# Nanobody variants against an XRE family transcriptional regulator

The target is an XRE family transcriptional regulator from Enterobacterales.

Target sequence: MLKSSEVKLAKIIADLAIFLEFTSEELLDPDAAVEAMEQVAAELQLLDDEERSNLANIFIDLSNEYEGDKSEYVRDLPESLGLI

Starting nanobody, numbered sequentially along the chain: QVQLQESGGGLVMTGGSLRLSCAVSGRTLRGFGMAWFRQAPGKEREFVSGMNRSGKETYSADSVKDRFTISRDKTKNTVYLQMNSLKPEDTAVYYCAARNSYAFNDITDQSQYKYWGQGTQVTVSS

Modelled complex:
Amino acid sequence: MLKSSEVKLAKIIADLAIFLEFTSEELLDPDAAVEAMEQVAAELQLLDDEERSNLANIFIDLSNEYEGDKSEYVRDLPESLGLI
Amino acid sequence: QVQLQESGGGLVMTGGSLRLSCAVSGRTLRGFGMAWFRQAPGKEREFVSGMNRSGKETYSADSVKDRFTISRDKTKNTVYLQMNSLKPEDTAVYYCAARNSYAFNDITDQSQYKYWGQGTQVTVSS
Repeated sequence: MLKSSEVKLAKIIADLAIFLEFTSEELLDPDAAVEAMEQVAAELQLLDDEERSNLANIFIDLSNEYEGDKSEYVRDLPESLGLI
Repeated sequence: QVQLQESGGGLVMTGGSLRLSCAVSGRTLRGFGMAWFRQAPGKEREFVSGMNRSGKETYSADSVKDRFTISRDKTKNTVYLQMNSLKPEDTAVYYCAARNSYAFNDITDQSQYKYWGQGTQVTVSS
């Protein structure tokens, strides 16, 4: 049931989340970054259980495309976005 | 590693006030959702008050919401629980807990919290 477009959209979400998390505090207000991610998590709560599970699995697979702290952060997105 | 340390517990008379502190140390990845739980003797641990990661949304159990306030000092990486109008029923060990989540749903569910402090005793006497 996973479509290429779902994987591409999840990658966009992961890349934007990485930007919000890892951009220096001199360039990005950390409170604004957290608030943006809270809005993302709130919208993702509109997904049903199957959609949440599918997206969570996509993030876990995508984490292998990153290294170090970024890979760990993407691997944790299912939990931090409330998908699981 | 993330560590939480509560302080500020003690003995207080009915009607009194107390402020608990929870110092957060270790790597925090732009903070945590934070909550206070408590456990009275012979009872299960219960939710008291919590806040989302930004601190802009808070929720407190009905039994305390007019008397207890959760707050945060970002500069000290510390979360507080201001407890006013204390009653003997508030006697418990109070625990600070943290969750790595941006979501606000399930804030009262203790299973959502990965990191816990060791607790601080609050005793309210007549």

All structures and binding effects reported here are computed, and none are measured.

## 1. p.Arg53Ser

The binder bearing p.Arg53Ser is predicted to hold the target better than the starting design. In CDR2, Arg53 lies against target Val34 and hydrogen-bonds through its backbone to target Glu38. Serine keeps that bond but gives up Val34, and binder Arg30 loses a bond to the target Glu21 backbone. The contacts do not explain the gain, although a small residue may fit more easily here. This variant becomes the baseline.

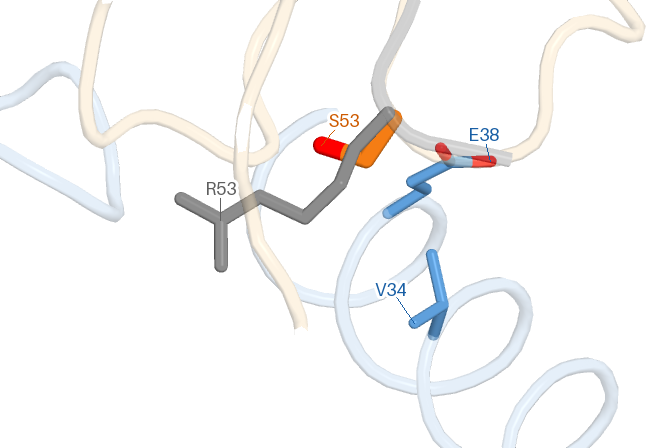
Close-up of p.Arg53Ser with target Val34 and Glu38, showing the old side chain in gray, the new one in orange and target residues in blue. Each close-up shows one of several predicted models, with close polar atoms joined by dashes; only those that persist from model to model count as bonds in the text.

## 2. p.Arg30Pro/p.Ser54Gly/p.Lys56Pro/p.Lys114Arg

Together, p.Arg30Pro/p.Ser54Gly/p.Lys56Pro/p.Lys114Arg lower predicted affinity far below the baseline. Proline in CDR1 cannot reproduce the hydrogen bonds from Arg30 to the backbone of target Leu20 and Thr23. The CDR2 mutations remove the bonds from Ser54 to target Glu38 and the salt bridge from Lys56 to target Glu35, while Arg114 in CDR3 fails to keep the bridge to target Glu79. The binder shifts, and its Arg27 pairs with target Asp76. No single mutation can be blamed.

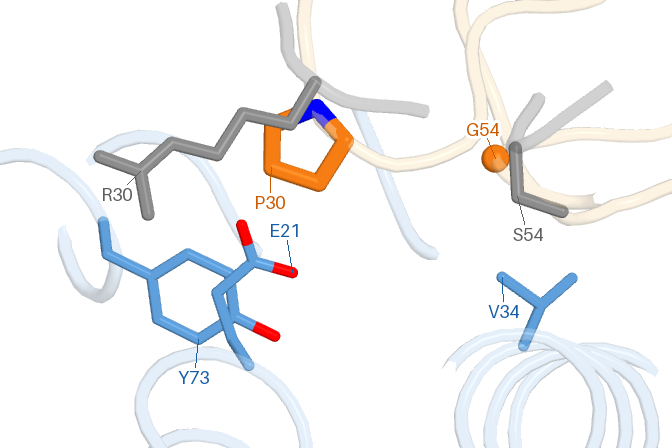
Close-up of p.Arg30Pro/p.Ser54Gly with target Glu21, Val34 and Tyr73, the old binder laid onto the new pose.

## 3. p.Ser101Gln

When p.Ser101Gln is present, the binder's hold is expected to loosen sharply from the baseline. Ser101 in CDR3 donates a hydrogen bond to the backbone of target Ser80. Glutamine still rests against Ser80 but makes no such bond, and binder Asn105 loses its bond to target Gln45. The longer side chain probably carries its polar group past the acceptor.

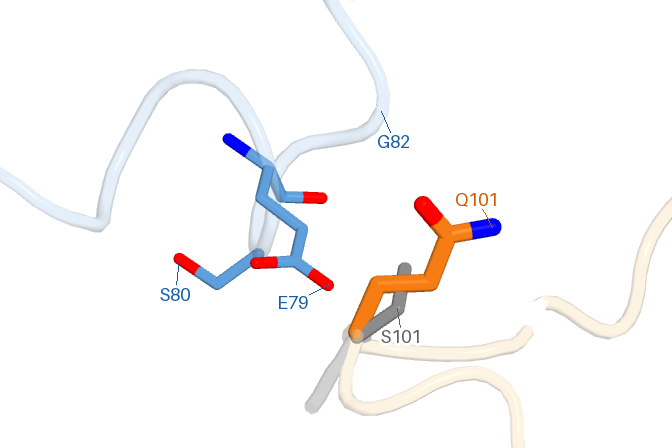
Close-up of p.Ser101Gln with target Glu79, Ser80 and Gly82.

## 4. p.Asn52Lys

The predicted effect of p.Asn52Lys is affinity-reducing relative to the baseline. Asn52 in CDR2 sits against target Glu38 and hydrogen-bonds to it, whereas lysine only grazes that residue. Despite the opposite charges, no salt bridge forms, which suggests that reach and geometry matter more here than charge.

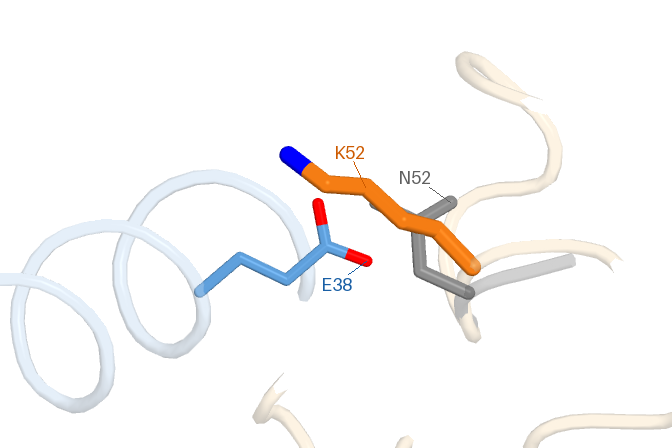
Close-up of p.Asn52Lys with target Glu38.

## 5. p.Tyr102Asp

With p.Tyr102Asp, the modelled complex seems far more loosely bound than the baseline. Tyr102 in CDR3 nestles against target Met37, Glu38 and Ser80, hydrogen-bonds to target Tyr73, and makes a backbone-to-backbone bond with Ser80. The aspartate variant has no reliable placement on the target. Removing the ring and putting a negative charge near Glu38 are both plausible causes.

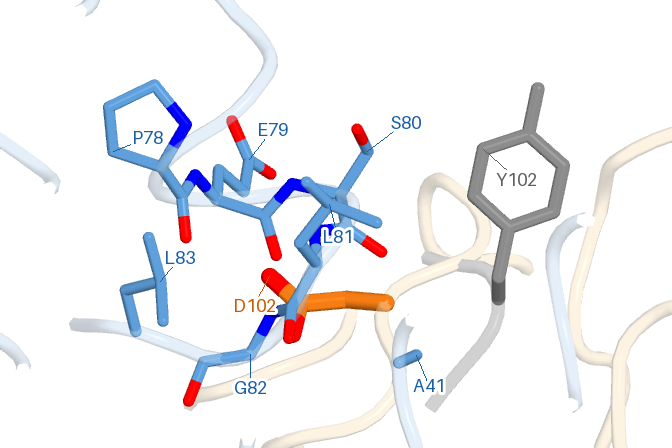
Close-up of p.Tyr102Asp with target Ala41 and Pro78 through Leu83, the variant laid onto the earlier design's pose.

## 6. p.Arg30Gln/p.Ser53Arg/p.Ser101Thr/p.Asn105Tyr

For p.Arg30Gln/p.Ser53Arg/p.Ser101Thr/p.Asn105Tyr, the computed binding verdict is unfavorable against the baseline. Gln30 loses the arginine's bonds to the target backbone, and Tyr105 in CDR3 loses the asparagine's bond to target Gln45. Binder Ser54 also lets go of target Glu38. Arg53 gains a salt bridge to target Glu21, and Thr101, with a serine-like hydroxyl, keeps the bond to target Ser80. These apparently do not offset the losses, though the individual effects are unresolved.

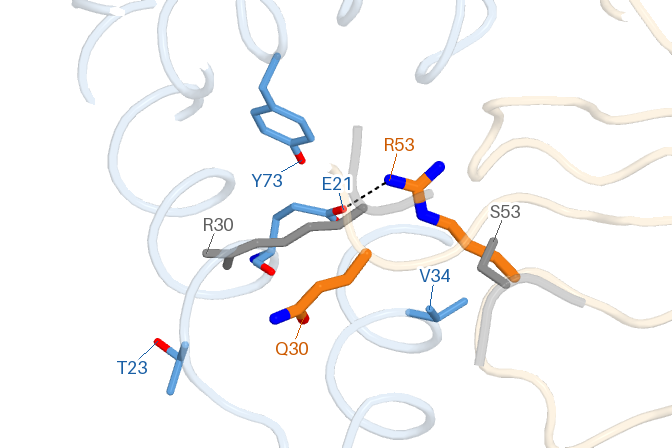
Close-up of p.Arg30Gln/p.Ser53Arg with target Glu21, Thr23, Val34 and Tyr73, the old binder laid onto the new pose.

## 7. p.Tyr102Glu

The binder bearing p.Tyr102Glu is predicted to hold the target far worse than the baseline. As with aspartate, no dependable pose emerges. Glutamate's extra length evidently cannot replace the ring against target Met37, and its charge is likely unwelcome beside target Glu38.

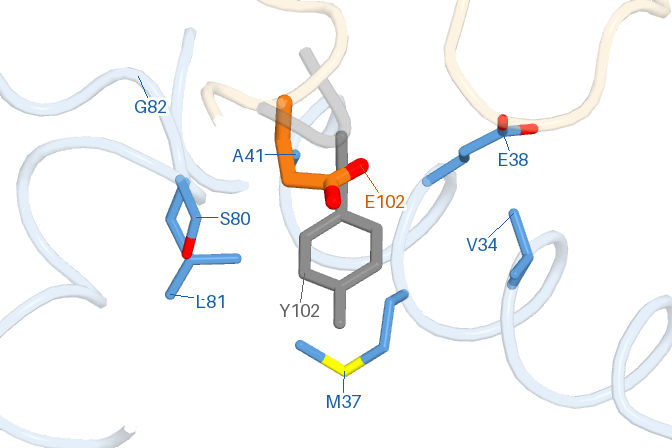
Close-up of p.Tyr102Glu with target Met37, Glu38, Ala41 and Ser80, the variant laid onto the earlier design's pose.

## 8. p.Tyr102Met

The mutation p.Tyr102Met lowers predicted affinity far below the baseline. Methionine retains contact with target Met37 and Glu38 and the backbone bond with target Ser80. It loses the snug fit against Ser80 and the hydrogen bond to target Tyr73, while binder Arg30 loses its bond to target Thr23. Because methionine is neutral, charge alone cannot explain the results at this position, and tyrosine's shape probably matters.

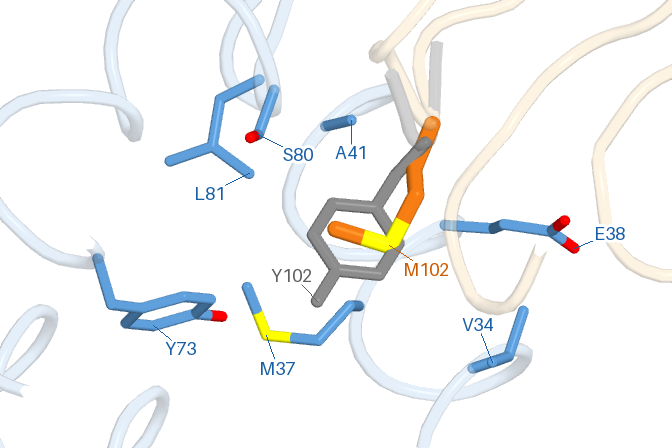
Close-up of p.Tyr102Met with target Met37, Glu38, Tyr73 and Ser80.

## 9. p.Ala103Phe

When p.Ala103Phe is present, the binder's hold is expected to loosen from the baseline. Ala103 in CDR3 lies lightly against target Ala41 and Ser80 through Gly82. Phenylalanine reaches target Gln45, but binder Ser53 and Ser54 lose their bonds to target Glu38, and Ser54 bonds to target Asp31 instead. The added bulk may nudge the binder enough to displace CDR2.

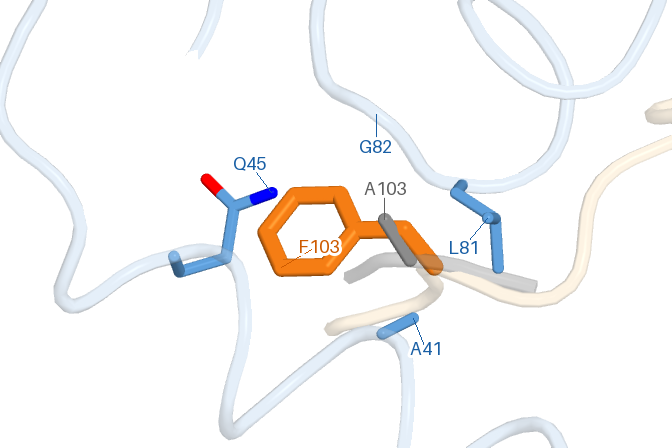
Close-up of p.Ala103Phe with target Ala41, Gln45, Leu81 and Gly82.

## 10. p.Leu29Met/p.Arg30Ser/p.Ser54Asn/p.Lys56Arg

The predicted effect of p.Leu29Met/p.Arg30Ser/p.Ser54Asn/p.Lys56Arg is strongly affinity-reducing relative to the baseline. In CDR1, Met29 loses the leucine's contact with target Glu21, and Ser30 lacks the arginine's bonds to the target backbone. In CDR2, Asn54 hydrogen-bonds to target Glu35 and Glu38, and Arg56 preserves the bridge to Glu35. Binder Ser101 comes away from target Ser80. A well-connected CDR2 seems unable to compensate for the other loops, although no mutation is isolated.

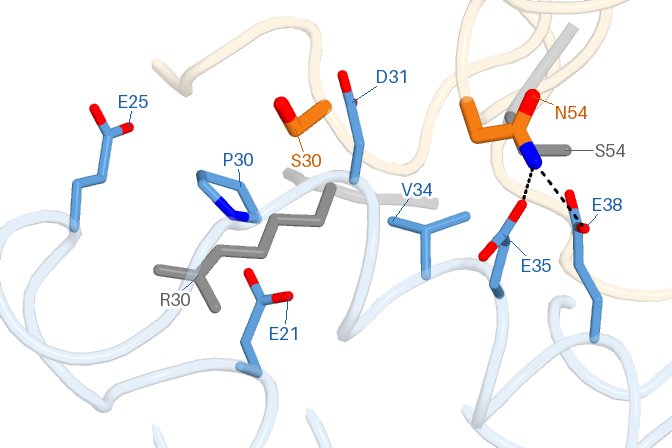
Close-up of p.Arg30Ser/p.Ser54Asn with target Glu21, Asp31, Val34, Glu35 and Glu38.

## 11. p.Ser101Tyr

With p.Ser101Tyr, the modelled complex seems more loosely bound than the baseline. Like glutamine, tyrosine touches target Ser80 without bonding to its backbone, and binder Asn105 again loses its bond to target Gln45. A hydroxyl at the far end of a ring apparently cannot stand in for one close to the main chain.

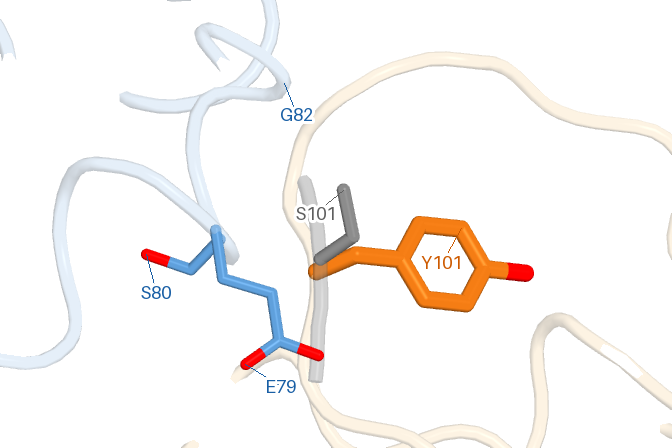
Close-up of p.Ser101Tyr with target Glu79, Ser80 and Gly82.

## 12. p.Ser53Asn

For p.Ser53Asn, the computed binding verdict is unfavorable against the baseline. Position 53 keeps its backbone bond to target Glu38, but the amide adds no contact, and binder Lys56 fits less closely against target Glu35. The contacts change little, so the cause is uncertain. The result is consistent with a preference for a small residue here.

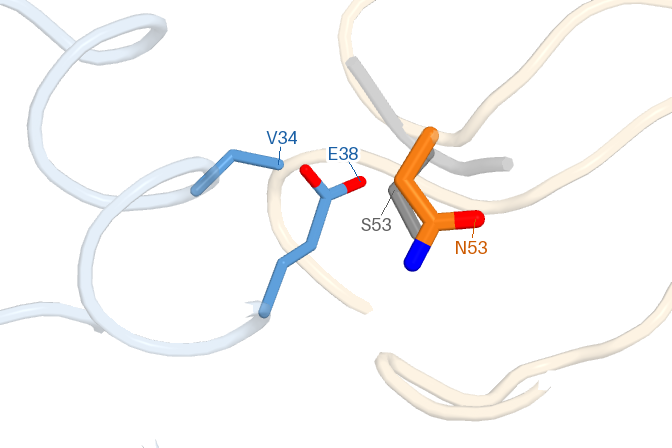
Close-up of p.Ser53Asn with target Val34 and Glu38.

## 13. p.Ser101Asn

The binder bearing p.Ser101Asn is predicted to hold the target worse than the baseline. Asparagine only brushes target Glu79 through Gly82 and does not bond to the Ser80 backbone. Neighboring binder Tyr102 also loses its bond to target Tyr73. Even a modestly larger polar residue seems to miss the geometry that serine provides.

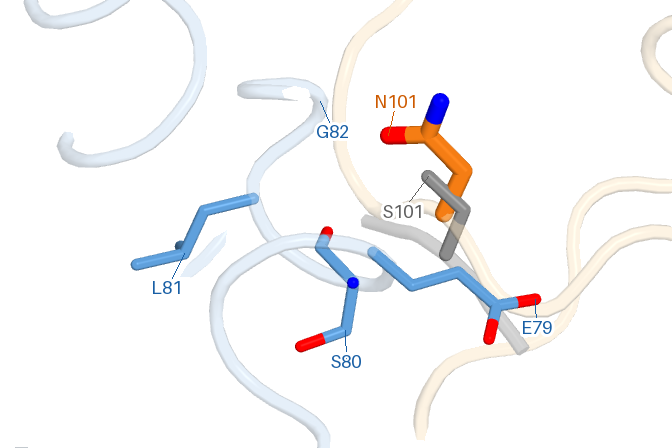
Close-up of p.Ser101Asn with target Glu79, Ser80, Leu81 and Gly82.

## 14. p.Leu29Tyr

The mutation p.Leu29Tyr raises predicted affinity above the baseline. Leu29 in CDR1 rests against target Glu21. Tyrosine keeps that contact, extends to target Tyr73 and Asp76, and hydrogen-bonds to Asp76. Its ring and hydroxyl appear well matched to this aromatic and acidic patch. Binder Tyr102 loses its bond to Tyr73, so that bond alone is unlikely to explain the preference for tyrosine at 102. This variant becomes the baseline.

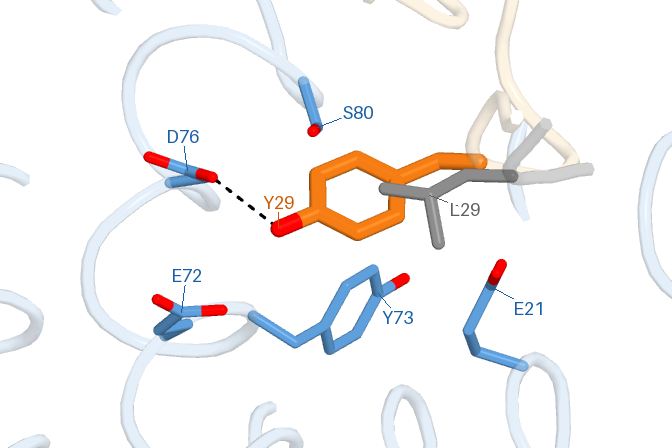
Close-up of p.Leu29Tyr with target Glu21, Tyr73 and Asp76.

## 15. p.Thr28Arg/p.Ser53Gly/p.Arg99Lys/p.Asn100Ser

When p.Thr28Arg/p.Ser53Gly/p.Arg99Lys/p.Asn100Ser is present, the binder's hold is expected to tighten over the baseline. Thr28 in CDR1 has no stable partner, whereas arginine forms salt bridges with target Glu72 and Asp76. In CDR3, Ser100 turns a glancing contact with target Glu79 into a hydrogen bond, and position 99 stays disengaged. Gly53 keeps the backbone bond to target Glu38, while binder Ser54 settles against target Val34 and Glu35. The new polar pairings plausibly help, but credit belongs to the set, which is carried forward as the baseline.

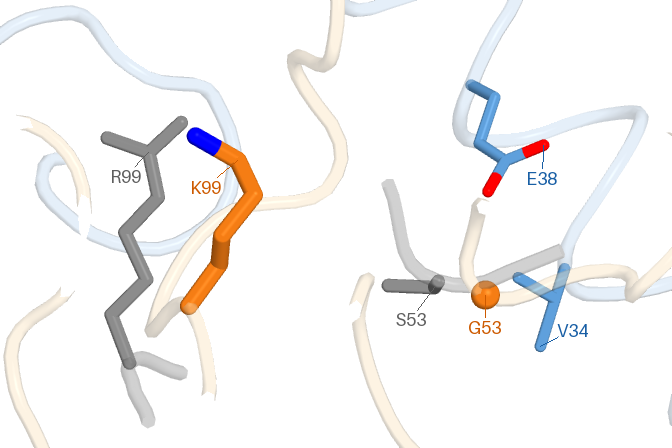
Close-up of p.Ser53Gly/p.Arg99Lys with target Val34 and Glu38.

## 16. p.Tyr102Thr

The predicted effect of p.Tyr102Thr is strongly affinity-reducing relative to the baseline. Threonine still meets target Met37 and Glu38 and keeps the backbone bond with target Ser80. It gives up the close fit against target Ser80 and Leu81 and the bond to target Tyr73, which this baseline has regained. Binder Ser54 also loses its bonds to Glu38. As with methionine, partial occupation of the tyrosine's site seems insufficient.

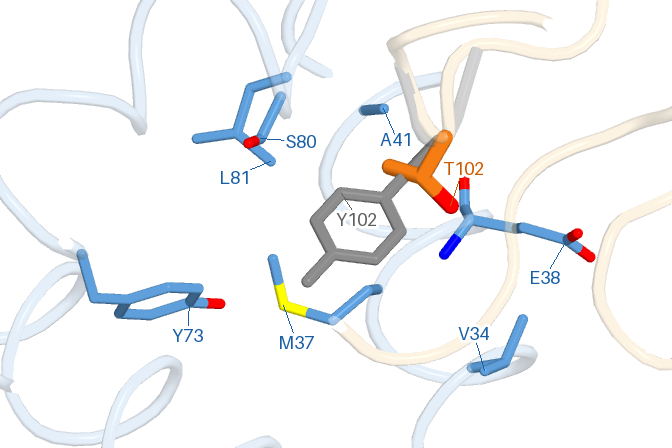
Close-up of p.Tyr102Thr with target Met37, Glu38, Tyr73, Ser80 and Leu81.

## 17. p.Phe104Tyr

With p.Phe104Tyr, the modelled complex seems about as tightly bound as the baseline. Phe104 in CDR3 leans on target Glu38, while tyrosine makes no lasting contact. This suggests that the contact contributes little. The baseline keeps phenylalanine.

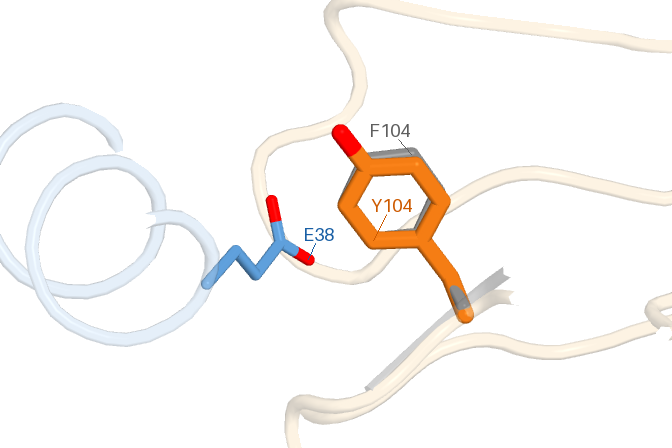
Close-up of p.Phe104Tyr with target Glu38.

## 18. p.Ser101Lys

For p.Ser101Lys, the computed binding verdict is strongly unfavorable against the baseline. Ser101 now bonds to the backbone of target Ser80 and Gly82. Lysine trades these bonds for a salt bridge to target Glu21, and binder Ser100 loses its bond to target Glu79. Even on this acidic surface, a new charge pair apparently cannot replace a well-placed short hydroxyl.

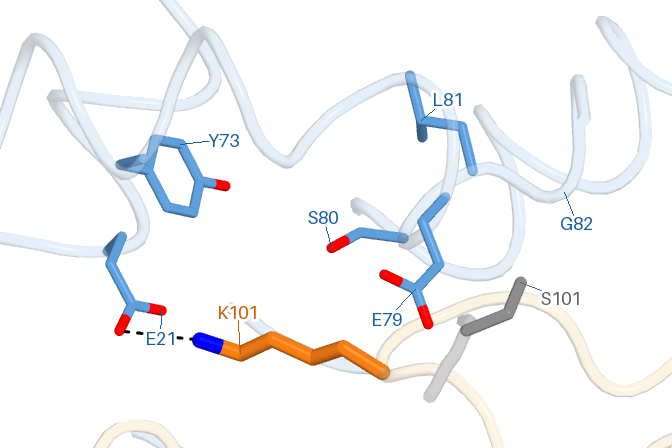
Close-up of p.Ser101Lys with target Glu21, Glu79, Ser80 and Gly82.

## 19. p.Arg30Leu/p.Ser54Lys/p.Lys56Ser/p.Tyr102Met

The binder bearing p.Arg30Leu/p.Ser54Lys/p.Lys56Ser/p.Tyr102Met is predicted to hold the target far worse than the baseline, and it cannot be placed reliably. The mutations replace side chains that engage the backbone around target Glu21, the acidic Glu35 and Glu38, and the surface around Met37. Methionine at 102 is already costly alone in an earlier baseline, but the share of the other mutations is unknown.

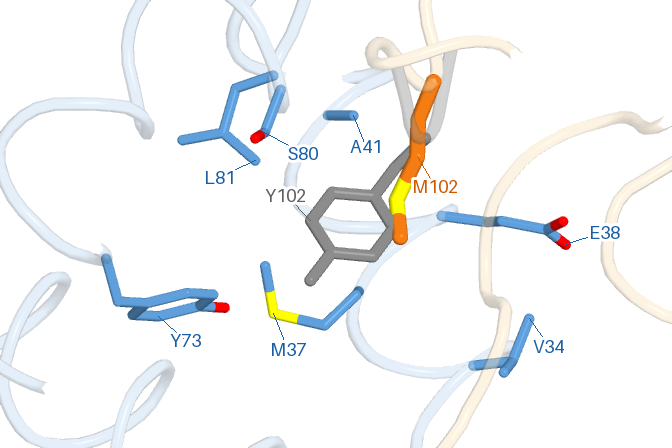
Close-up of p.Tyr102Met with target Met37, Glu38, Tyr73, Ser80 and Leu81.

## Final design and target preferences

The best design is variant 15, which differs from the start by p.Thr28Arg/p.Leu29Tyr/p.Arg53Gly/p.Arg99Lys/p.Asn100Ser. It is predicted to bind far better than the starting nanobody, with a confidently modelled interface.

Final sequence: QVQLQESGGGLVMTGGSLRLSCAVSGRRYRGFGMAWFRQAPGKEREFVSGMNGSGKETYSADSVKDRFTISRDKTKNTVYLQMNSLKPEDTAVYYCAAKSSYAFNDITDQSQYKYWGQGTQVTVSS

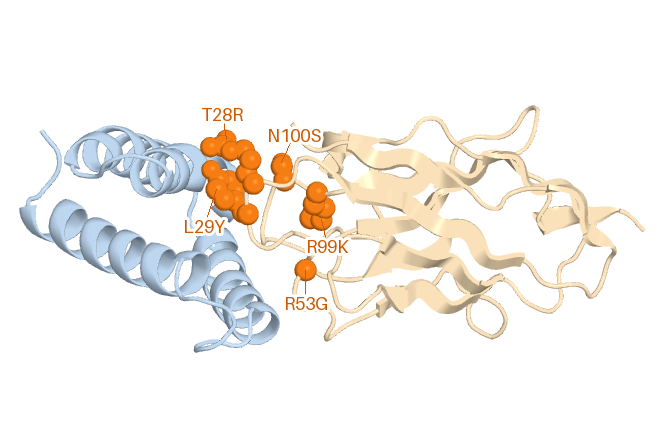
The whole final complex, with the target in pale blue, the binder in pale orange and side chains that differ from the start as orange spheres.

In CDR3, the predictions favor tyrosine at 102 to fill the site among target Met37, Glu38, Ser80 and Leu81, and serine at 101 to bond to the backbone of target Ser80 and Gly82. Position 103 favors alanine over phenylalanine, while 104 accepts either phenylalanine or tyrosine.

In CDR2, they favor compact polar residues facing target Glu38: asparagine at 52, serine at 54, and serine or perhaps glycine at 53, where the backbone makes the bond. In CDR1, they favor tyrosine at 29 against target Tyr73 and Asp76. Arginine at 30 also appears valuable for gripping the backbone around target Glu21, although it and Ser54 are only replaced in combination with other mutations.

Positive charge appears useful where it reaches an acidic partner, as with binder Arg28 and target Glu72 and Asp76, binder Lys56 and target Glu35, and binder Lys114 and target Glu79. The predictions argue against lysine at 52 or 101, larger residues at 53, 101 or 103, and acidic or other non-aromatic replacements for Tyr102.